The target is ribokinase from Gammaproteobacteria.

Target sequence: MQNAGSLVVLGSINADHILNLQSFPTPGETVTGNHYQVAFGGKGANQAVAAGRSGANIAFIACTGDDSIGESVRQQLATDNIDITPVSVIKGESTGVALIFVNGEGENVIGIHAGANAALSRRWWKRNVSVLPTRQHY

Starting nanobody, numbered sequentially along the chain: QVQLVESGGGLVQAGGSLRLSCAASGIIFSKFGMAWYRQDPGKQRALVARISTISVAMYDDSVKGRFTISRDNAKNTVHLQMNSLKPEDTAVYYCNAWDYKRNVNYWGQGTQVTVSS

Here is the predicted structure of the unmutated complex.
């Protein structure tokens, strides 16, 4: 019996706010960008989606806020065949955010706010999540 | 016809144990996330424990270390082992099955747990 194709992913979920601009602002400067987008990201979410699209049975341990962005990303993950049962909705928190500036040369600078991802500390994980042993194969 | 039938509730002294069981029929059990919820008088249902299709379990802070959720996909059952029971654990406990792809939930009828001091 083969246990291939089952995977637990533990990681972050972010809303990525991406502004394209010619050059990065210096302190006190205002720079106007030419394109703006919001994308769902985060290292854990990206890994879970890639694995799910490759046919793996994925359970994703993660945290979102109770905001509209958190609801949207949970729905998208479920549409991508990811078992979102272990995704916690942290009441009163926002979903994690990344603010990303991309310059005309394709370089970036990033600021983040962890938001609900902060609940995903090692101590929280041990307190609130149990991964039951799978059967061992000889 | 989907059915979730809870059993194992009852009256117990504080410090005691109960094991709740939920038998599911009419679903492809292995494709559902399963959970136990509780309802206190006059309040909304609150999550107690969840278990994923591949047995990743999650618990409310109030029950961690005392309660254990488990599932048996061969028997289409989910269980809640409740140890070190306290009077504040008194509630109606509901079995839940969640088809997260379609966002459809099924509920059992509930089973009463009463913990006397």
């Amino acid at each position: 019996m083969q246990n291939a194709g089952s995977l637990v992913v533990l990681g972050s979920i972010n809303a990525d706010h991406i502004l394209n601009l010619q050059s990065f602002p210096t302190p006190g400067e205002t720079v106007t960008g030419n394109h703006y987008q919001v994308a769902f990201g985060g290292k854990g979410a990206n890994q879970a989606v890639a694995a799910g699209r490759s046919g793996a049975n994925i359970a994703f341990i993660a945290c979102t806020g109770d905001d509209s962005i958190g609801e949207s990303v949970r729905q998208q993950l479920a549409t991508d065949n990811i078992d979102i049962t272990p995704v916690s909705v942290i009441k009163g928190e926002s979903t994690g955010v990344a603010l990303i500036f991309v310059n005309g040369e394709g370089e970036n600078v990033i600021g983040i706010h962890a938001g609900a991802n902060a609940a995903l500390s090692r101590r929280w994980w041990k307190r609130n999540v149990s991964v039951l042993p799978t059967r061992q194969h000889y | 016809q989907v059915q979730l039938v809870e059993s194992g509730g009852g009256l117990v002294q504080a410090g005691g144990s109960l094991r709740l069981s939920c038998a599911a029929s009419g679903i492809i059990f292995s494709k559902f996330g399963m959970a136990w919820y509780r309802q206190d008088p006059g309040k909304q249902r609150a999550l107690v424990a969840r278990i994923s299709t591949i047995s990743v379990a999650m618990y409310d802070d109030s029950v961690k270390g005392r309660f254990t959720i488990s599932r048996d996909n061969a028997k289409n059952t989910v269980h809640l082992q409740m140890n070190s029971l306290k009077p504040e654990d008194t509630a109606v406990y509901y079995c839940n099955a969640w088809d997260y792809k379609r966002n459809v939930n099924y509920w059992g009828q509930g089973t009463q747990v009463t913990v006397s001091s």

All structures and binding outcomes here are computed predictions, not measurements.

What does S55G do in the binder's CDR2 loop, where the serine rests against target L132?

Result: The mutant comes out level with the starting design in the prediction and is not kept. The glycine only grazes target S130, while binder M58 gains a contact with target W124 and binder S52 loses one with target T85. The serine side chain seems dispensable.

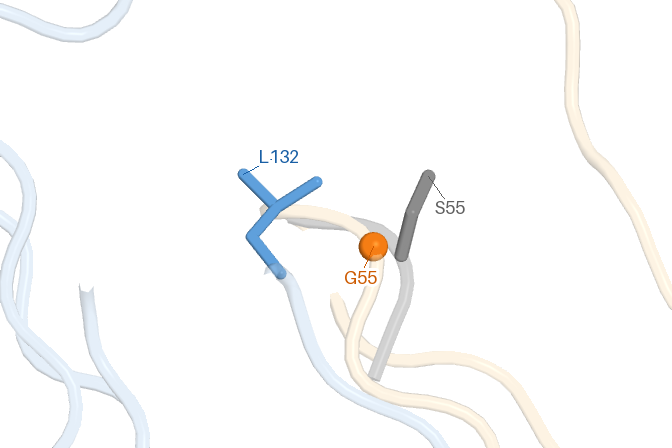
Binder S55G beside target L132, with the old side chain in gray, the new one in orange and target residues in blue. These views use one predicted model apiece and draw its polar contacts as dashes; some don't hold up in repeat predictions, and the text doesn't count them.

How does Y100R fare in CDR3, where the tyrosine lies against target A78, I82, D83 and I84?

Result: It falls far behind the starting design in the prediction, with no reliable placement on the target. A flexible, charged side chain is probably a poor replacement for a ring on this partly hydrophobic patch, even with an aspartate nearby.

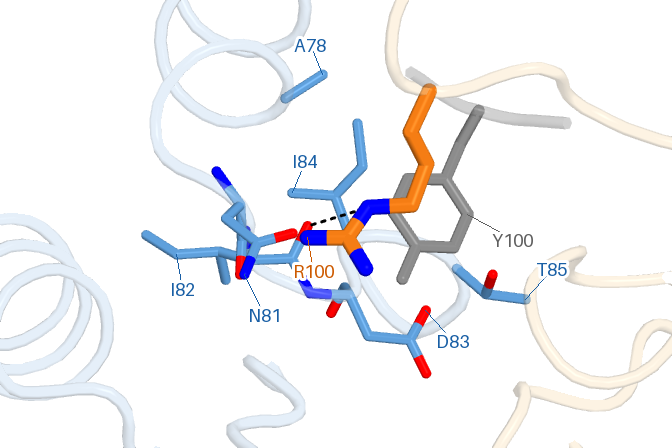
Binder Y100R with target A78 and the stretch from N81 to T85.

What about Y100F, which removes only the hydroxyl from that same tyrosine?

Result: This mutant comes out ahead in the prediction and becomes the best design so far. The phenylalanine sits against target D83 and I84, and binder T53 also settles against D83. The ring touches less of the target than before, so the benefit may come from no longer holding a polar hydroxyl against a nonpolar surface.

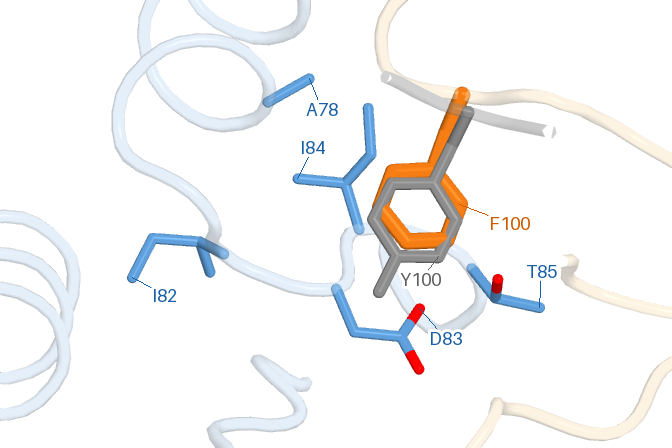
Binder Y100F with target A78, I82, D83, I84 and T85.

What happens with S55D and V56H together? Binder S55 touches target L132, and binder V56 nestles among target V8, I61, P86 and V131.

Result: The prediction puts the pair behind the best design so far. The aspartate finds no stable partner, and the histidine retains only target I61 and P86. A polar ring may suit this hydrophobic cluster less well than valine, although either substitution could be responsible.

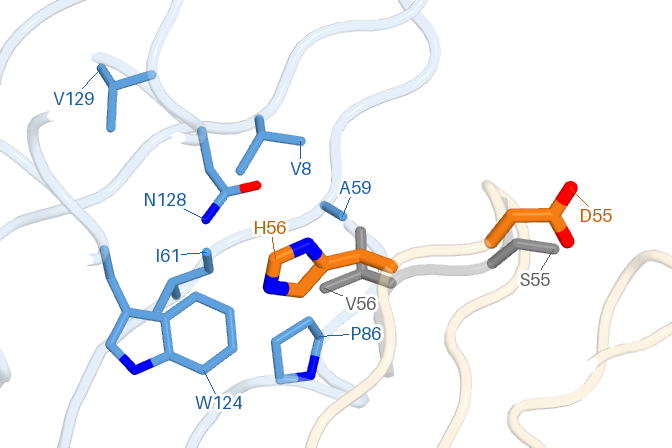
Binder V56H and S55D with target residues including V8, I61 and P86.

How does Y59R compare, at a CDR2 position whose backbone hydrogen-bonds to target N128?

Result: The mutant is level with the best design so far in the prediction, and tyrosine stays. Arginine preserves the backbone pairing with target N128 and adds a hydrogen bond to the backbone of target R127, while binder V56 picks up target A59. These additions bring no clear predicted gain.

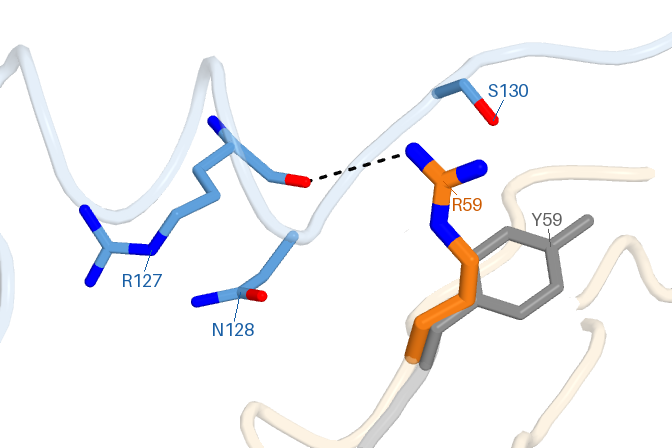
Binder Y59R with target R127, N128 and S130.

What comes of combining S52A, A57L and Y59R? In CDR2, S52 lies against target T85 and P86, while A57 and Y59 pair with the backbones of target S130 and N128, respectively.

Result: In the prediction, this mutant lands far behind the best design so far. It has no dependable bound arrangement, so contacts cannot explain the loss or assign it to one substitution.

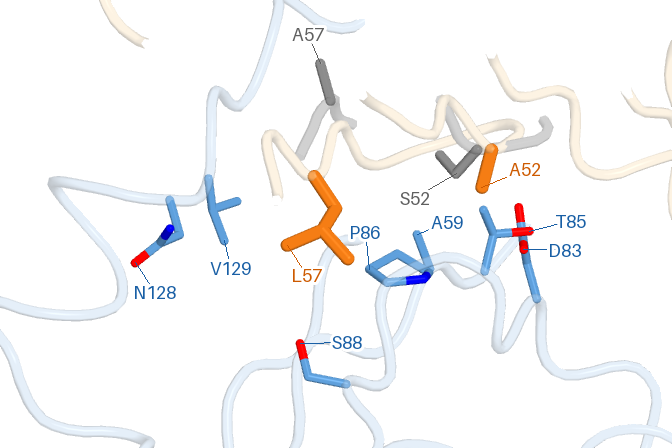
Binder S52A and A57L, overlaid on the earlier design's pose, with target residues including T85, P86 and V129.

What is the effect of T53V? This CDR2 threonine touches target D83 and hydrogen-bonds to it through both backbone and side chain.

Result: Valine comes out behind the best design so far in the prediction. The packing and backbone bond survive, but the side-chain bond is gone. Binder S52 now bonds to target D83 and binder F100 reaches target A78, apparently without making up for the threonine hydroxyl, a natural partner for a carboxylate.

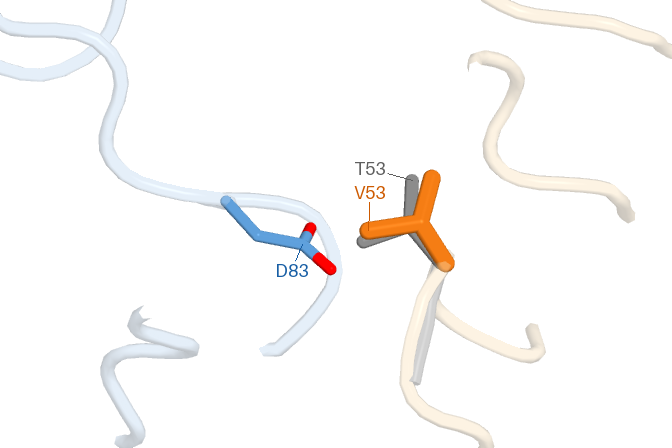
Binder T53V beside target D83.

How do S52A, S55F and M58K perform together? Binder S52 touches target T85 and P86, binder S55 touches target L132, and binder M58 lies against target P86 and V129.

Result: The combination trails the best design so far in the prediction. Alanine and phenylalanine keep their predecessors' partners, whereas lysine trades the methionine's packing for a hydrogen bond to target S88. Losing that hydrophobic contact is a plausible cause, but it is not tested alone.

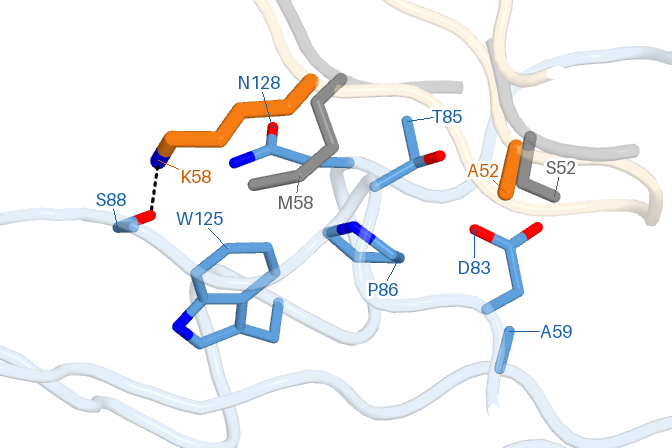
Binder M58K and S52A with target residues including T85, P86 and S88.

What does S52F do, placing a ring where the serine meets target T85 and P86?

Result: The prediction leaves it far behind the best design so far, without a convincing position on the target. The serine probably occupies a space too tight for phenylalanine.

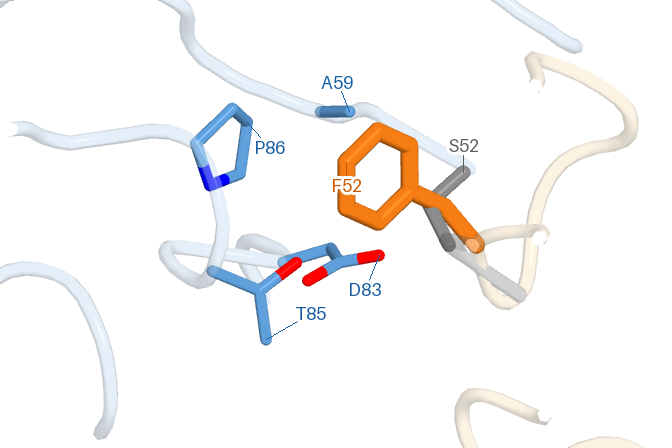
Binder S52F with target A59, D83, T85 and P86.

What follows from A57G with F100K? Binder A57 pairs with the backbone of target S130, and binder F100 rests on target D83 and I84.

Result: This mutant comes out far behind the best design so far in the prediction and cannot be placed reliably. The lysine echoes Y100R, again replacing a ring with a positive charge, but glycine could also loosen the backbone pairing.

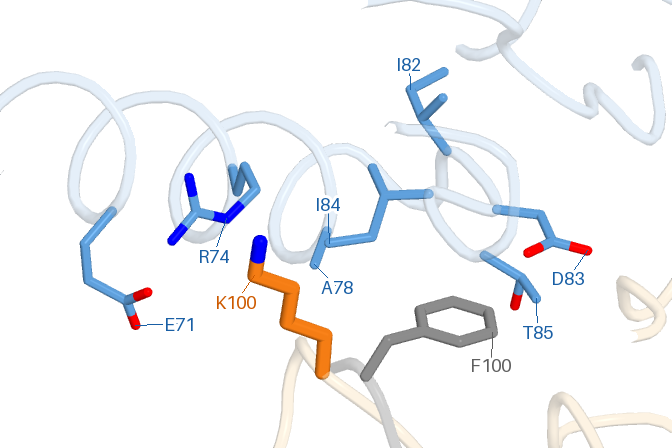
Binder F100K, overlaid on the earlier design's pose, with target residues including A78, D83 and I84.

How does S55G fare alongside K101R? Binder S55 touches target L132, while K101 in CDR3 hydrogen-bonds to target N81 and, through its backbone, to target Q75.

Result: The pair ties with the best design so far in the prediction and is set aside. Glycine forms a backbone-to-backbone hydrogen bond with target L132, arginine keeps target N81 but loses Q75, and binder F100 gains target I82. The gains and losses may offset each other.

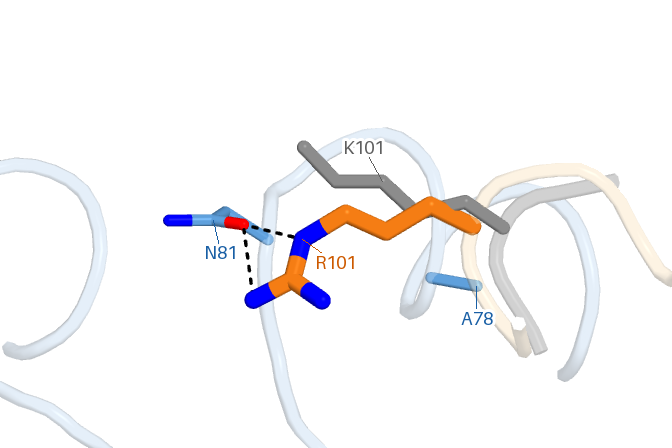
Binder K101R with target A78 and N81.

What about I51L, I54L and S55H, all in CDR2? I51 only brushes target T85, I54 lies against target S6 and A59, and S55 touches target L132.

Result: The prediction has this mutant about even with the best design so far, which stays. Binder L54 extends its contacts to target N57 and I58, while the other two positions keep their partners. This part of the interface appears to tolerate some variety.

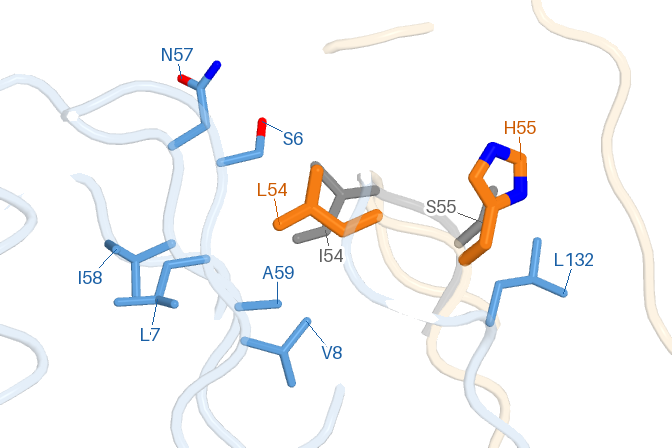
Binder I54L and S55H with target residues including S6, N57, I58, A59 and L132.

What happens when S52A, S55G and A57L are combined? Binder S52 meets target T85 and P86, binder S55 meets target L132, and binder A57 pairs with the backbone of target S130.

Result: The mutant comes out ahead in the prediction, and all three substitutions join Y100F in the best design so far. Alanine keeps the serine's contacts, glycine bonds to the backbone of target L132, and leucine retains the backbone pairing while lying against target S130 and L132. Because S52A and A57L fall far behind when accompanied by Y59R instead of S55G, context matters. Glycine may let the loop adopt a shape that accommodates the leucine.

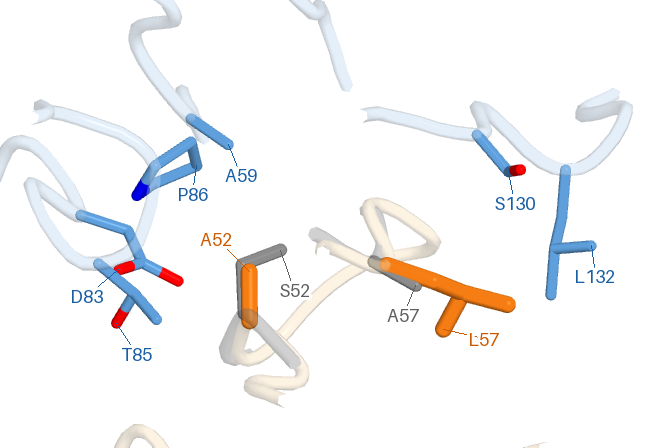
Binder S52A and A57L with target residues including T85, P86, S130 and L132.

How do Y59N and F100L compare? The backbone of binder Y59 bonds to target N128, and binder F100 sits on target D83 and I84.

Result: Together they finish behind the best design so far in the prediction. Asparagine keeps the backbone pairing, but leucine only skims target A78 and I84, and binder K101 loses its bonds to target Q75 and N81. Leucine may support CDR3 less well than a flat ring, though Y59N could contribute.

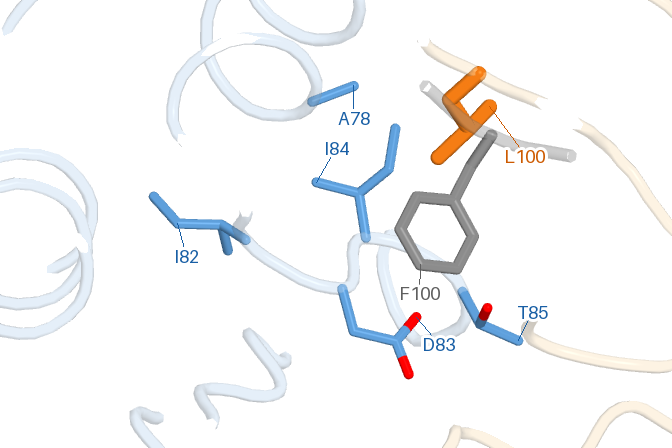
Binder F100L with target A78, I82, D83, I84 and T85.

What do I51V and Y59R do together? Binder I51 has only a glancing contact with target T85, and binder Y59 bonds through its backbone to target N128.

Result: The pair moves ahead in the prediction, and both enter the best design so far. Valine still just grazes target T85. Arginine keeps the backbone pairing with target N128, lies against that residue and bonds to the backbone of target R127. Binder R50 gains a hydrogen bond to target S88, while binder L57 loses its packing against target S130. Since Y59R alone is neutral in an earlier design, the gain may depend on I51V or the intervening CDR2 substitutions.

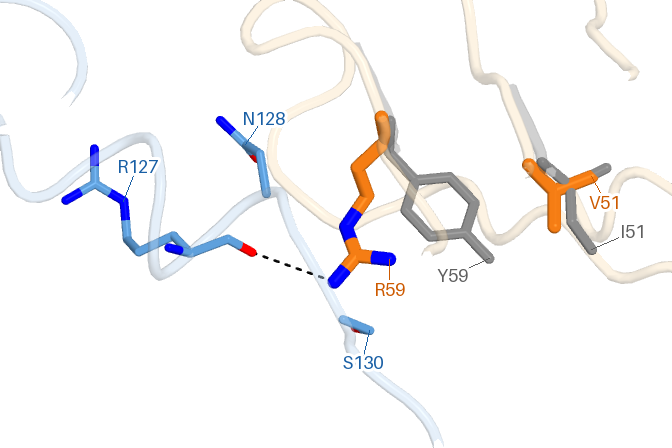
Binder Y59R and I51V with target R127, N128 and S130.

What is the effect of R50G? This CDR2 arginine lies against target T85 and hydrogen-bonds to target S88 and the backbones of T85 and V87.

Result: The mutant drops far behind the best design so far in the prediction, with no trustworthy bound arrangement. Glycine has no side chain to supply those bonds, which suggests that the arginine is an anchor.

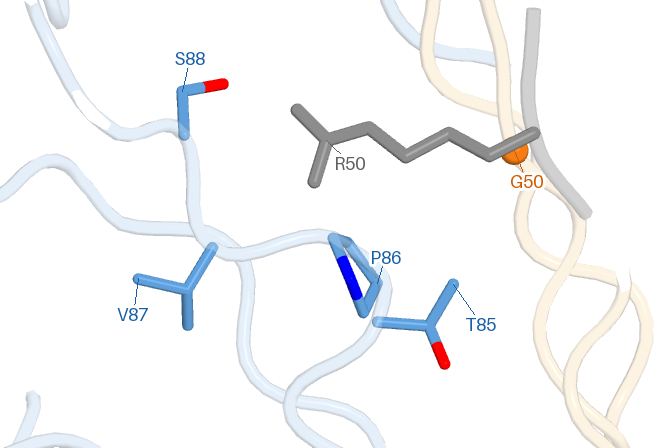
Binder R50G with target T85, P86, V87 and S88.

How does A52S fare, returning serine to the spot where alanine meets target T85 and P86?

Result: It comes out far behind the best design so far in the prediction. Serine touches the same residues, but binder R50 loses its bond to target S88 and binder R59 its packing against target N128, while binder L57 regains its packing against target S130. The local contacts do not explain so large a loss. Earlier designs accommodate serine, so its hydroxyl may be awkward only in the altered loop.

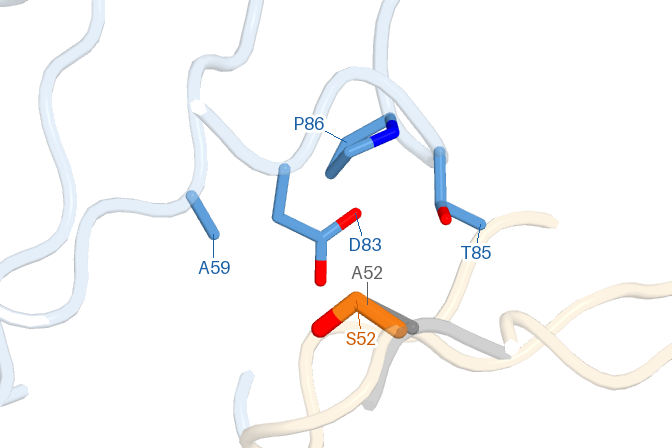
Binder A52S with target A59, D83, T85 and P86.

The overall best design carries I51V, S52A, S55G, A57L, Y59R and Y100F. It comes out far ahead of the starting design in the prediction, and its interface is modelled with moderate confidence.

Final sequence: QVQLVESGGGLVQAGGSLRLSCAASGIIFSKFGMAWYRQDPGKQRALVARVATIGVLMRDDSVKGRFTISRDNAKNTVHLQMNSLKPEDTAVYYCNAWDFKRNVNYWGQGTQVTVSS

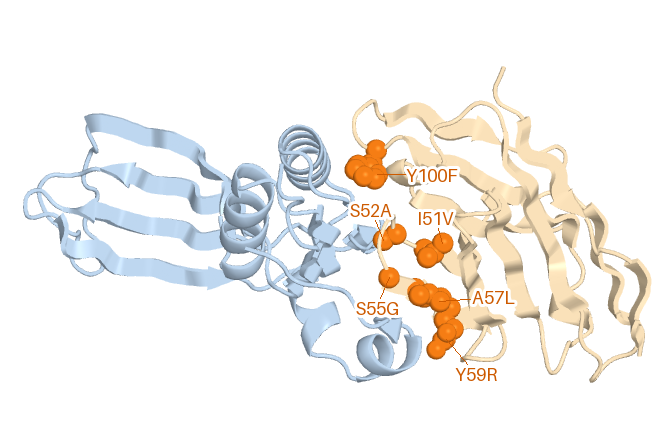
The whole final complex, with the target in pale blue, the binder in pale orange and side chains that differ from the start as orange spheres.

Against this target, the predictions favor an interface carried mainly by CDR2. Binder G55, L57 and R59 pair their backbones with target L132, S130 and N128, though these substitutions come out ahead only in combinations. Arginine at binder position 50 supplies hydrogen bonds to target T85, V87 and S88, and threonine at 53 offers a hydroxyl to target D83. Binder position 52 calls for a small side chain, specifically alanine in the final loop, while hydrophobic residues at 56 and 58 appear to suit the surface around target P86. In CDR3, phenylalanine is the favored residue at 100, joining binder W98 against target I84, with binder K101 bonding to target N81.

The predictions argue against bulk at binder position 52, removing the R50 side chain or the T53 hydroxyl, and placing a positive charge at 100. Less directly, they discourage polar replacements at 56 and 58 and leucine at 100. Conservative substitutions at 51, 54 and 101 appear tolerated, but extra contacts alone do not ensure better predicted binding.